# Side-chain substitutions in a nanobody against DsrH

The target was the DsrH protein from Bermanella: MSHSNNLHLVQRSPFTHSSLKDCLNVASENDSILLMQDGVFALQQSLNPKQAIYAIKADCLARGLDTNLQNVQYLSMDEMVTLCSQHKQSISWF

The starting nanobody, numbered sequentially rather than by an antibody scheme: DVQLQASGGGSVQAGGSLRLSCVASQNIDNINSIGWYRQVPGSQRERVALIFFGKPFIAGSVEGRFTISRDNAKNSIYLQMNNLKPEDSAVYYCRAQRGNYYWGQGTQVTVSS

Predicted starting complex, target first:
């Protein structure tokens, strides 16, 4: 039996909201985390979840964040569409 | 953990072709993100090609000249580089994601005019 394979869309900064914390409390190891909008500010802290972690490149650039972290996969919008298509469902955290 | 070994670099004149290979230490059937980056001295690594959930994505700067392919039976990915230009000279690295991200050692590509 396959385990959970949800995509978690984290849209709020961990410096102002509990969205990422709440997401990590319920996400299974096979889930993926996509940082988008203000959620990309999570990349300013040490972030080592067991889940695969992605960030929208355009959202990082718009906020003046580097897109050179070696432990993050930065996505174009086309790549985001591919990511979404490969998960059972998407759960938004805002 | 995944160990990656890149090879196939070398010197070539502009307009020539090279094929890079990257062999993984483990089965790559379930690796959803694997691709090629390059770096020139003094710059950050830039992604040139990616297979992401089986779909290829090619950087605009090399679109039409580079292609990426995967051979799961050989645990390998390949970067076919055609119509090479001096600005393609760089160290090329393969990278895979399996929970963590894993990098191969670089292979030097040098394109002379």

All structures and binding outcomes here came from computation, and none was measured.

## 1. F53L

With F53L in the binder's CDR2, its predicted hold on the target loosened greatly, and the starting design remained the running best. The phenylalanine had rested against T82, L83 and Q86 on a target helix, whereas the mutant could not be placed reliably. Leucine is also hydrophobic, so this surface may have needed the reach or flat face of the ring.

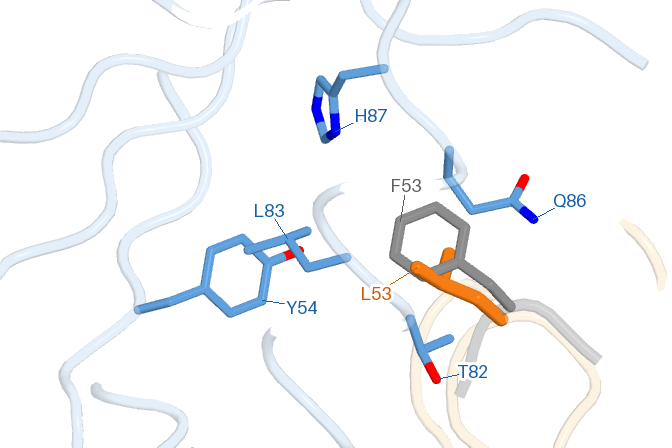
F53L beside target Y54, T82, L83, Q86 and H87, with the old side chain gray, the new one orange and the target's residues blue. The close-ups each come from a single predicted structure, whose polar contacts are dashed; only those that persist from model to model count as bonds in the text.

## 2. Q97V

Q97V, in CDR3, improved predicted affinity and became the running best. The glutamine had grazed target A52, I53, Y54 and Q73, while valine brushed only Q73. Binder R45 gained contact with target Q70, binder Y101 moved a hydrogen bond from the backbone of target I53 to that of N71, and binder F52 lost touch with target Q73. These small exchanges did not clearly explain the gain.

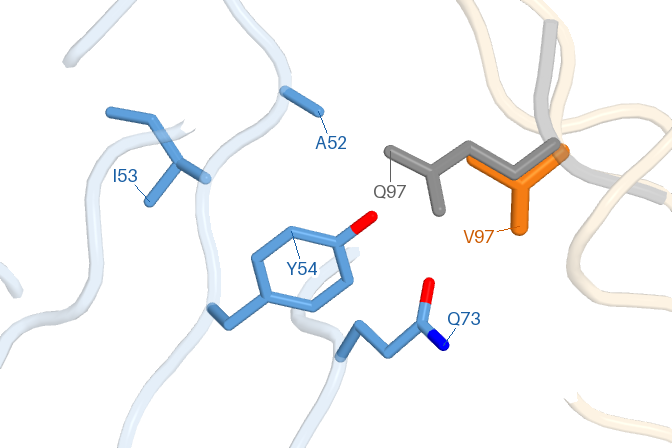
Q97V with target A52, I53, Y54 and Q73.

## 3. S33N, F53M and V97N

Together, S33N, F53M and V97N made for a much worse predicted binder, with no dependable docking arrangement. They replaced the CDR1 serine that hydrogen-bonded to target Q73, the ring lying against the target helix, and the newly adopted valine. Losing the ring again was a plausible cause, but the three effects could not be separated.

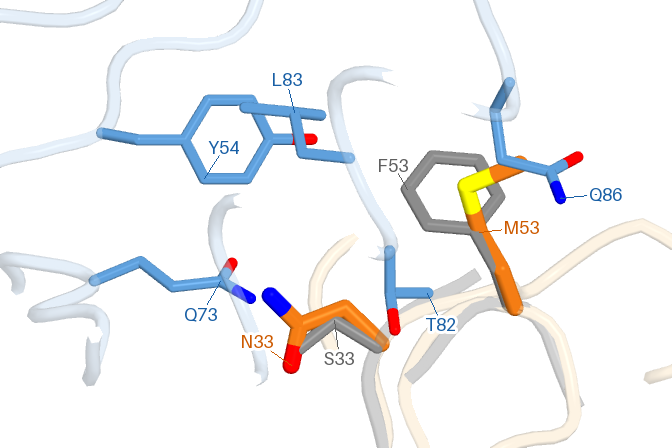
F53M and S33N, laid onto the earlier pose, with target Y54, Q73, T82, L83 and Q86.

## 4. L50I, F52N and F57R

Given L50I, F52N and F57R, all in CDR2, predicted binding dropped steeply, and the complex could not be modelled with confidence. Binder L50 had only skimmed target E79, but F52 had covered target Y54, L75, E79, T82 and L83, and F57 had lain against target D78 and E79. Exchanging both rings for polar groups probably sacrificed nonpolar packing, though no single substitution could be blamed.

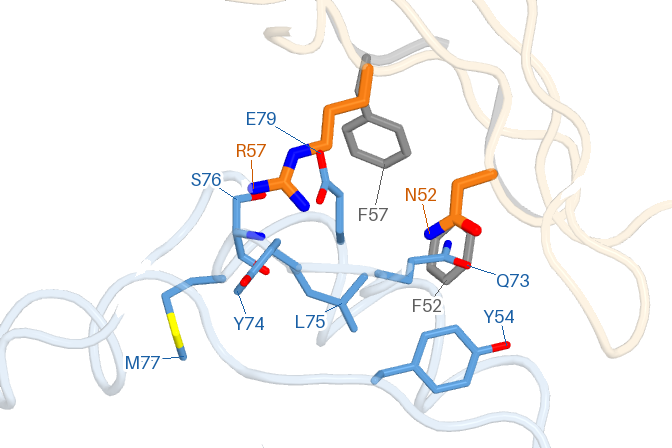
F52N and F57R, laid onto the earlier pose, near target Y54, Q73, L75 and E79.

## 5. F52L, G99T and Y101D

For the mutant carrying F52L, G99T and Y101D, predicted association was favored over the running best, and all three were carried forward. Binder L52 kept target Y54, L75 and E79 but let go of T82 and L83. In CDR3, T99 reached target K50 and Q51, where glycine had made no lasting contact. D101 gave up the tyrosine's contacts with target V72 and Q73, lying instead against Q70 and hydrogen-bonding to N71.

The binder also shifted. Its framework residues Y37 and R47 gained hydrogen bonds to target Q73, and its L50 settled against target E79. Binder Q44 left target N68, while binder R45 and R95 left target Q70. Smaller side chains at 52 and 101 may have permitted this reseating, but the credit belonged to the set.

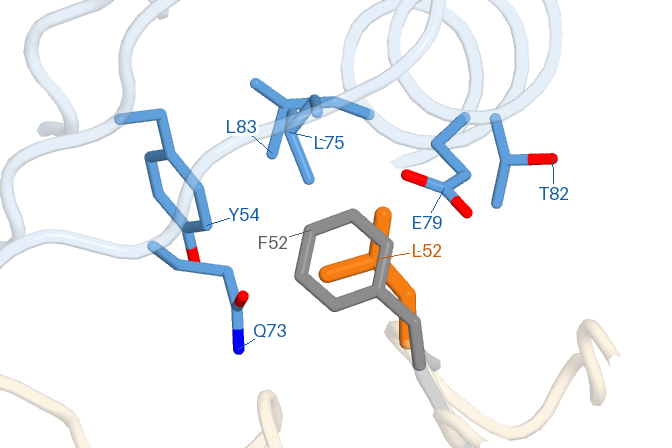
F52L with target Y54, Q73, L75, E79, T82 and L83.

## 6. L50F

The L50F mutant was predicted to lose much of its affinity. The ring extended leucine's contact with target E79 to Q73 and L75, but the binder moved. Although its N32 gained a hydrogen bond to target Y54, its F57, V97 and R98 lost their contacts with target D78, N71 and E29, respectively. The extra bulk apparently gained local packing at the expense of the overall fit.

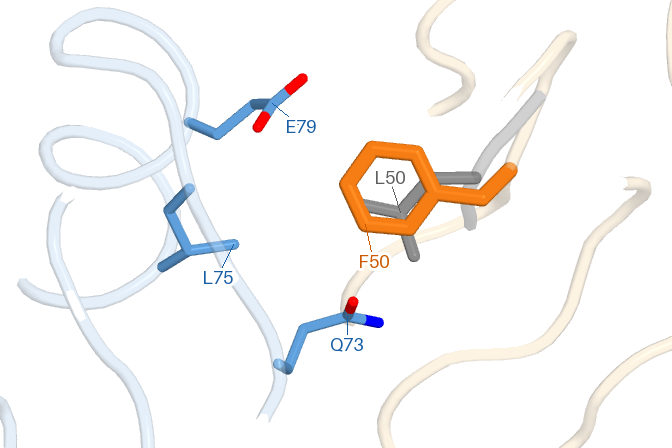
L50F with target Q73, L75 and E79.

## 7. F57K

With F57K present, the modelled hold on the target weakened sharply. Phenylalanine had lain along target D78, E79 and T82; the mutant docked differently, its lysine scarcely reaching E79. A positive charge might seem suited to two acidic neighbors, but exposed charges are already well solvated, and a flexible lysine probably could not replace the ring's broad packing surface.

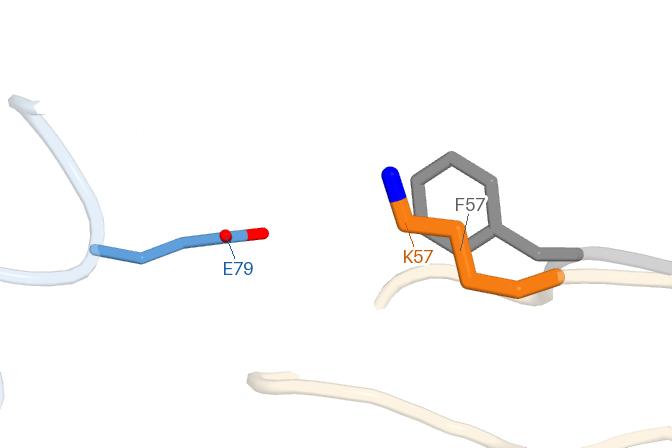
F57K near target E79, with the old binder laid onto the new pose.

## 8. L50E, K55Y and F57H

Combining L50E, K55Y and F57H greatly worsened predicted affinity and left the binder without a credible placement. Binder L50 had contacted target E79, K55 had contacted T82, and F57 had spanned D78, E79 and T82. Glutamate at 50 could have repelled target E79, and histidine offered a smaller, more polar ring, but neither effect was isolated from the other or from K55Y.

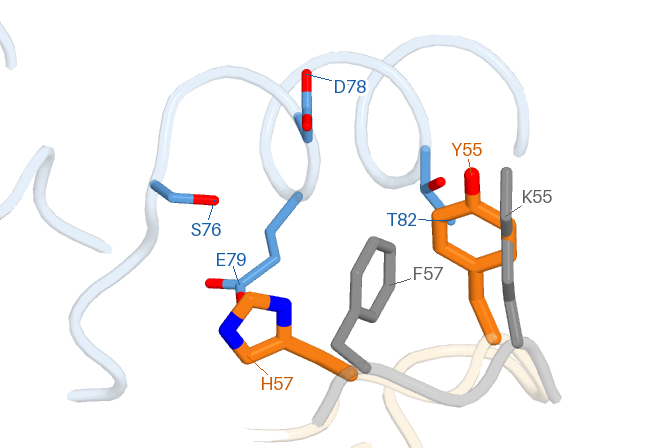
F57H and K55Y, laid onto the earlier pose, with target S76, D78, E79 and T82.

## 9. F57A

F57A made for a far weaker predicted binder, for which no reliable complex emerged. Alanine removed the ring that had covered target D78, E79 and T82 without adding charge or bulk. This suggested that the lysine mutant, too, had suffered from losing the ring itself.

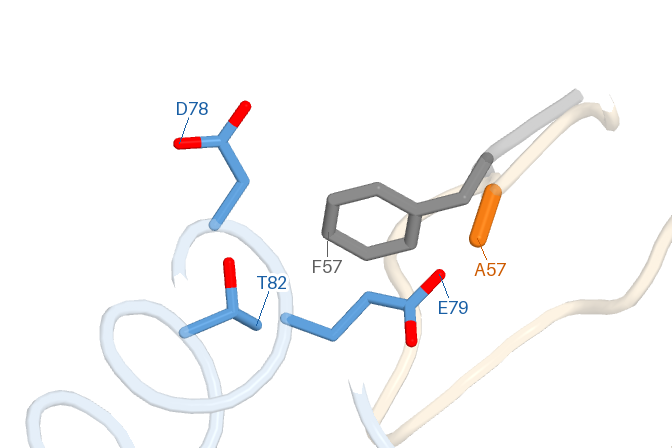
F57A, laid onto the earlier pose, with target D78, E79 and T82.

## 10. K55T

Given K55T in CDR2, predicted binding rose, and this mutant became the running best. Both lysine and threonine lay against target T82, so the contacts did not account for the improvement. A short, branched side chain may have made the same contact while giving up less freedom of movement.

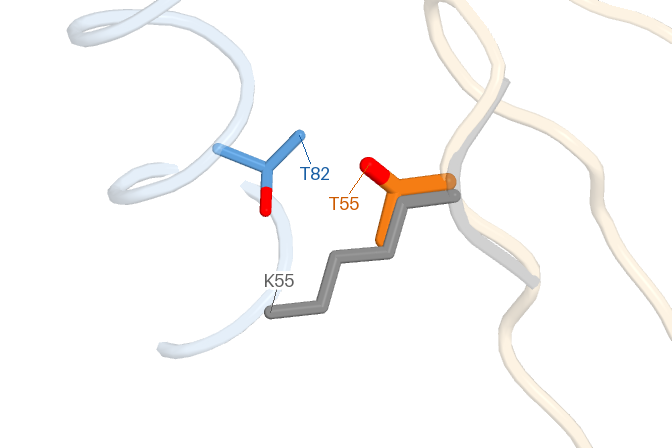
K55T with target T82.

## 11. L50Y

With L50Y, predicted association was strongly disfavored relative to the running best. Tyrosine kept leucine's contact with target E79 and added a hydrogen bond to it, while binder N32 bonded to target Y54. However, binder Y37 and R47 both lost their hydrogen bonds to target Q73, and binder L52 traded target Y54 for T82. As with phenylalanine, a ring at 50 seemed to disturb more than it contributed.

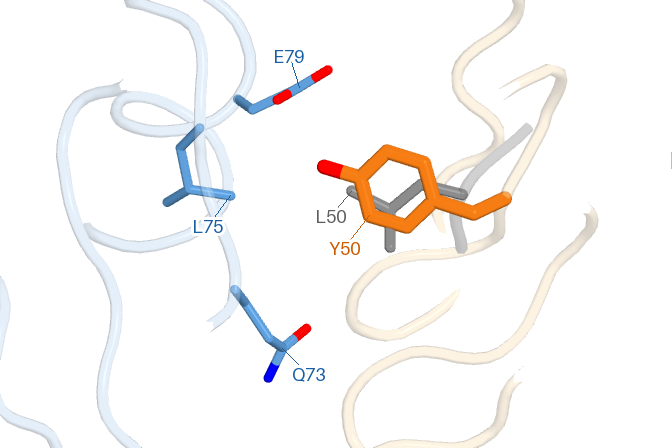
L50Y with target Q73, L75 and E79.

## 12. R98Y

The R98Y mutant was predicted to keep roughly the affinity of the running best and was not adopted. In CDR3, arginine's hydrogen bond to the backbone of target E29 gave way to tyrosine's contact with target A52. The two interactions were perhaps of similar value, or both minor.

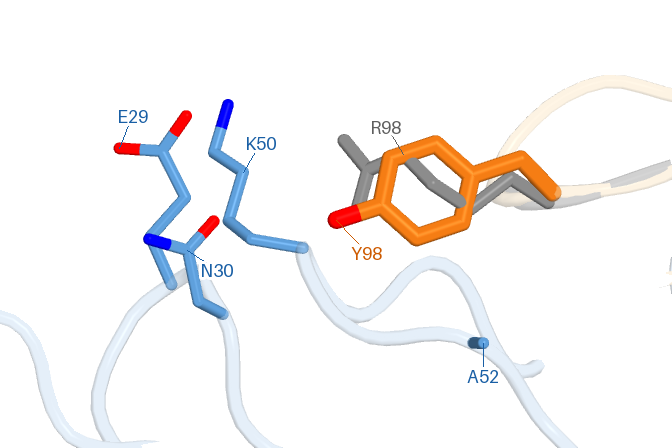
R98Y with target E29, N30, K50 and A52.

## 13. D29S

With D29S in CDR1, the binder's predicted grip was essentially unchanged, and the aspartate was retained. Neither side chain made persistent contact with the target, which probably explained why removing the charge mattered so little.

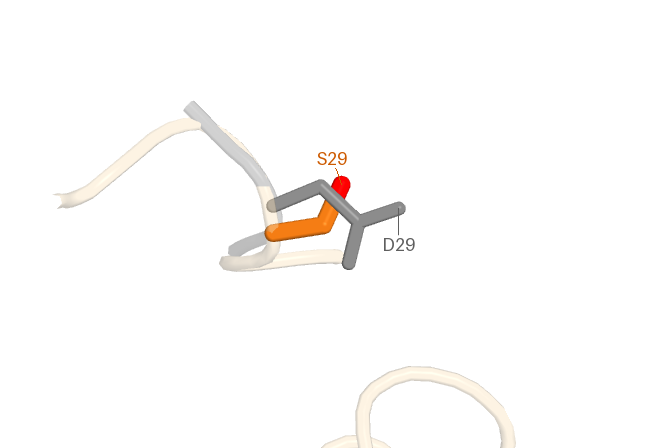
D29S, with no target residue close enough to be drawn.

## 14. S33G

S33G worsened predicted affinity by a wide margin. Serine's hydrogen bond to target Q73 disappeared, leaving glycine only glancing contact. Binder L52, T55 and R98 also lost their contacts with target Y54, T82 and E29, respectively. The small hydroxyl may thus have helped seat the whole binder, although glycine's flexibility could also have contributed.

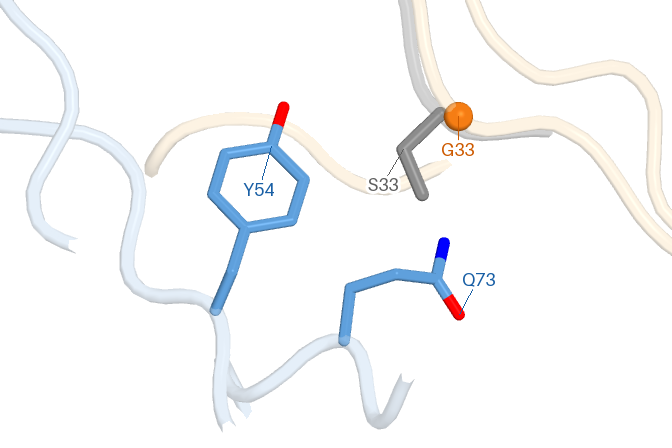
S33G with target Y54 and Q73.

## 15. F53Y, F57I and R98S

F53Y, F57I and R98S together made for a much poorer predicted binder, whose position on the target was uncertain. Binder F53 had by then rested against target L83, Q86 and H87, F57 against E79 and T82, and R98 had bonded to the E29 backbone. Earlier single mutants made the phenylalanine positions the likelier culprits, but the added hydroxyl at 53 was never tested alone.

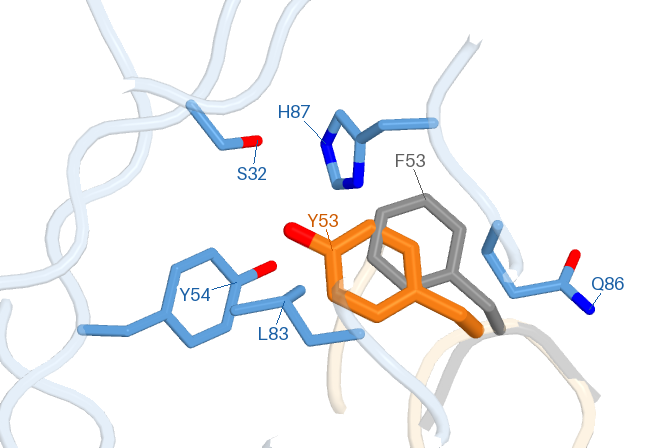
F53Y, laid onto the earlier pose, near target Y54, L83, Q86 and H87.

## 16. S33I, L52Y and F57K

Given S33I, L52Y and F57K, predicted binding fell heavily, again without a trustworthy complex. Isoleucine could not reproduce serine's hydrogen bond to target Q73, tyrosine added bulk where leucine had met target Y54, L75 and E79, and lysine replaced the ring against target E79 and T82. F57K had already been damaging alone, so little could be concluded about the other two.

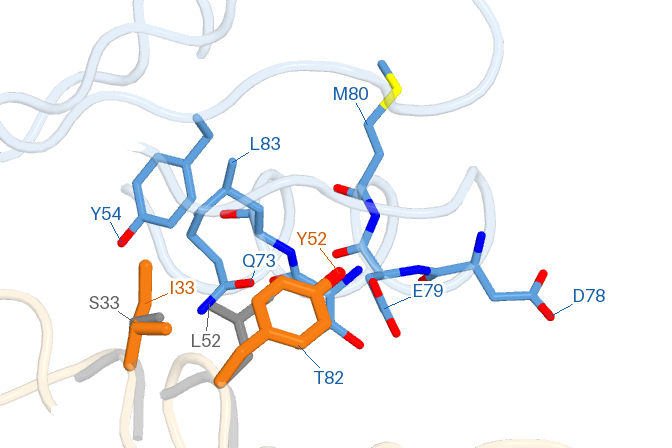
L52Y and S33I, laid onto the earlier pose, near target Y54, Q73, E79, T82 and L83.

## What the predictions favored

The best design was the mutant from trial 10, carrying F52L, K55T, Q97V, G99T and Y101D. It was predicted to bind far better than the starting nanobody, with a confidently modelled interface.

Its sequence was: DVQLQASGGGSVQAGGSLRLSCVASQNIDNINSIGWYRQVPGSQRERVALILFGTPFIAGSVEGRFTISRDNAKNSIYLQMNNLKPEDSAVYYCRAVRTNDYWGQGTQVTVSS

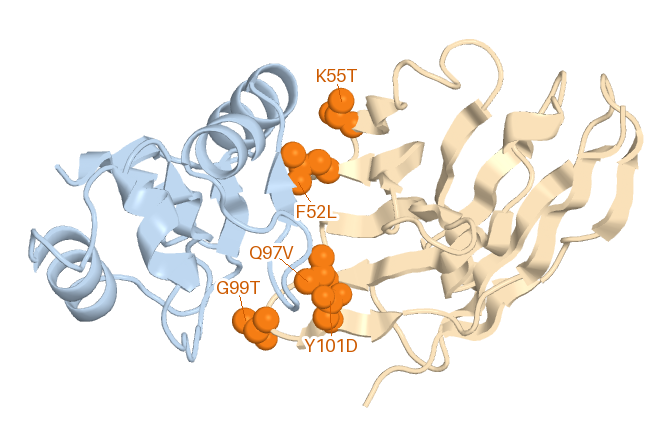
The final complex, with the target pale blue, the binder pale orange and the side chains that differ from the start as orange spheres.

Along the target helix from E79 to H87, the predictions favored phenylalanine at binder positions 53 and 57 and a compact threonine at 55. Leucines at 50 and 52 completed the packing around target Y54, L75 and E79, although the one at 52 was adopted only in combination.

Target Q73 was best served by hydrogen-bonding partners: binder S33, Y37 and R47, the last also forming a salt bridge with target E79. In CDR3, the favored design set R95, V97 and D101 against the target's Q70–V72 loop and T99 against its K50 and Q51. Binder positions 29 and 98 each tolerated a change.

The predictions argued against replacing either phenylalanine, even with a positive charge at 57 facing the target's acids, against removing the hydroxyl at 33, and against an aromatic ring at 50, where new local contacts came at the cost of established ones.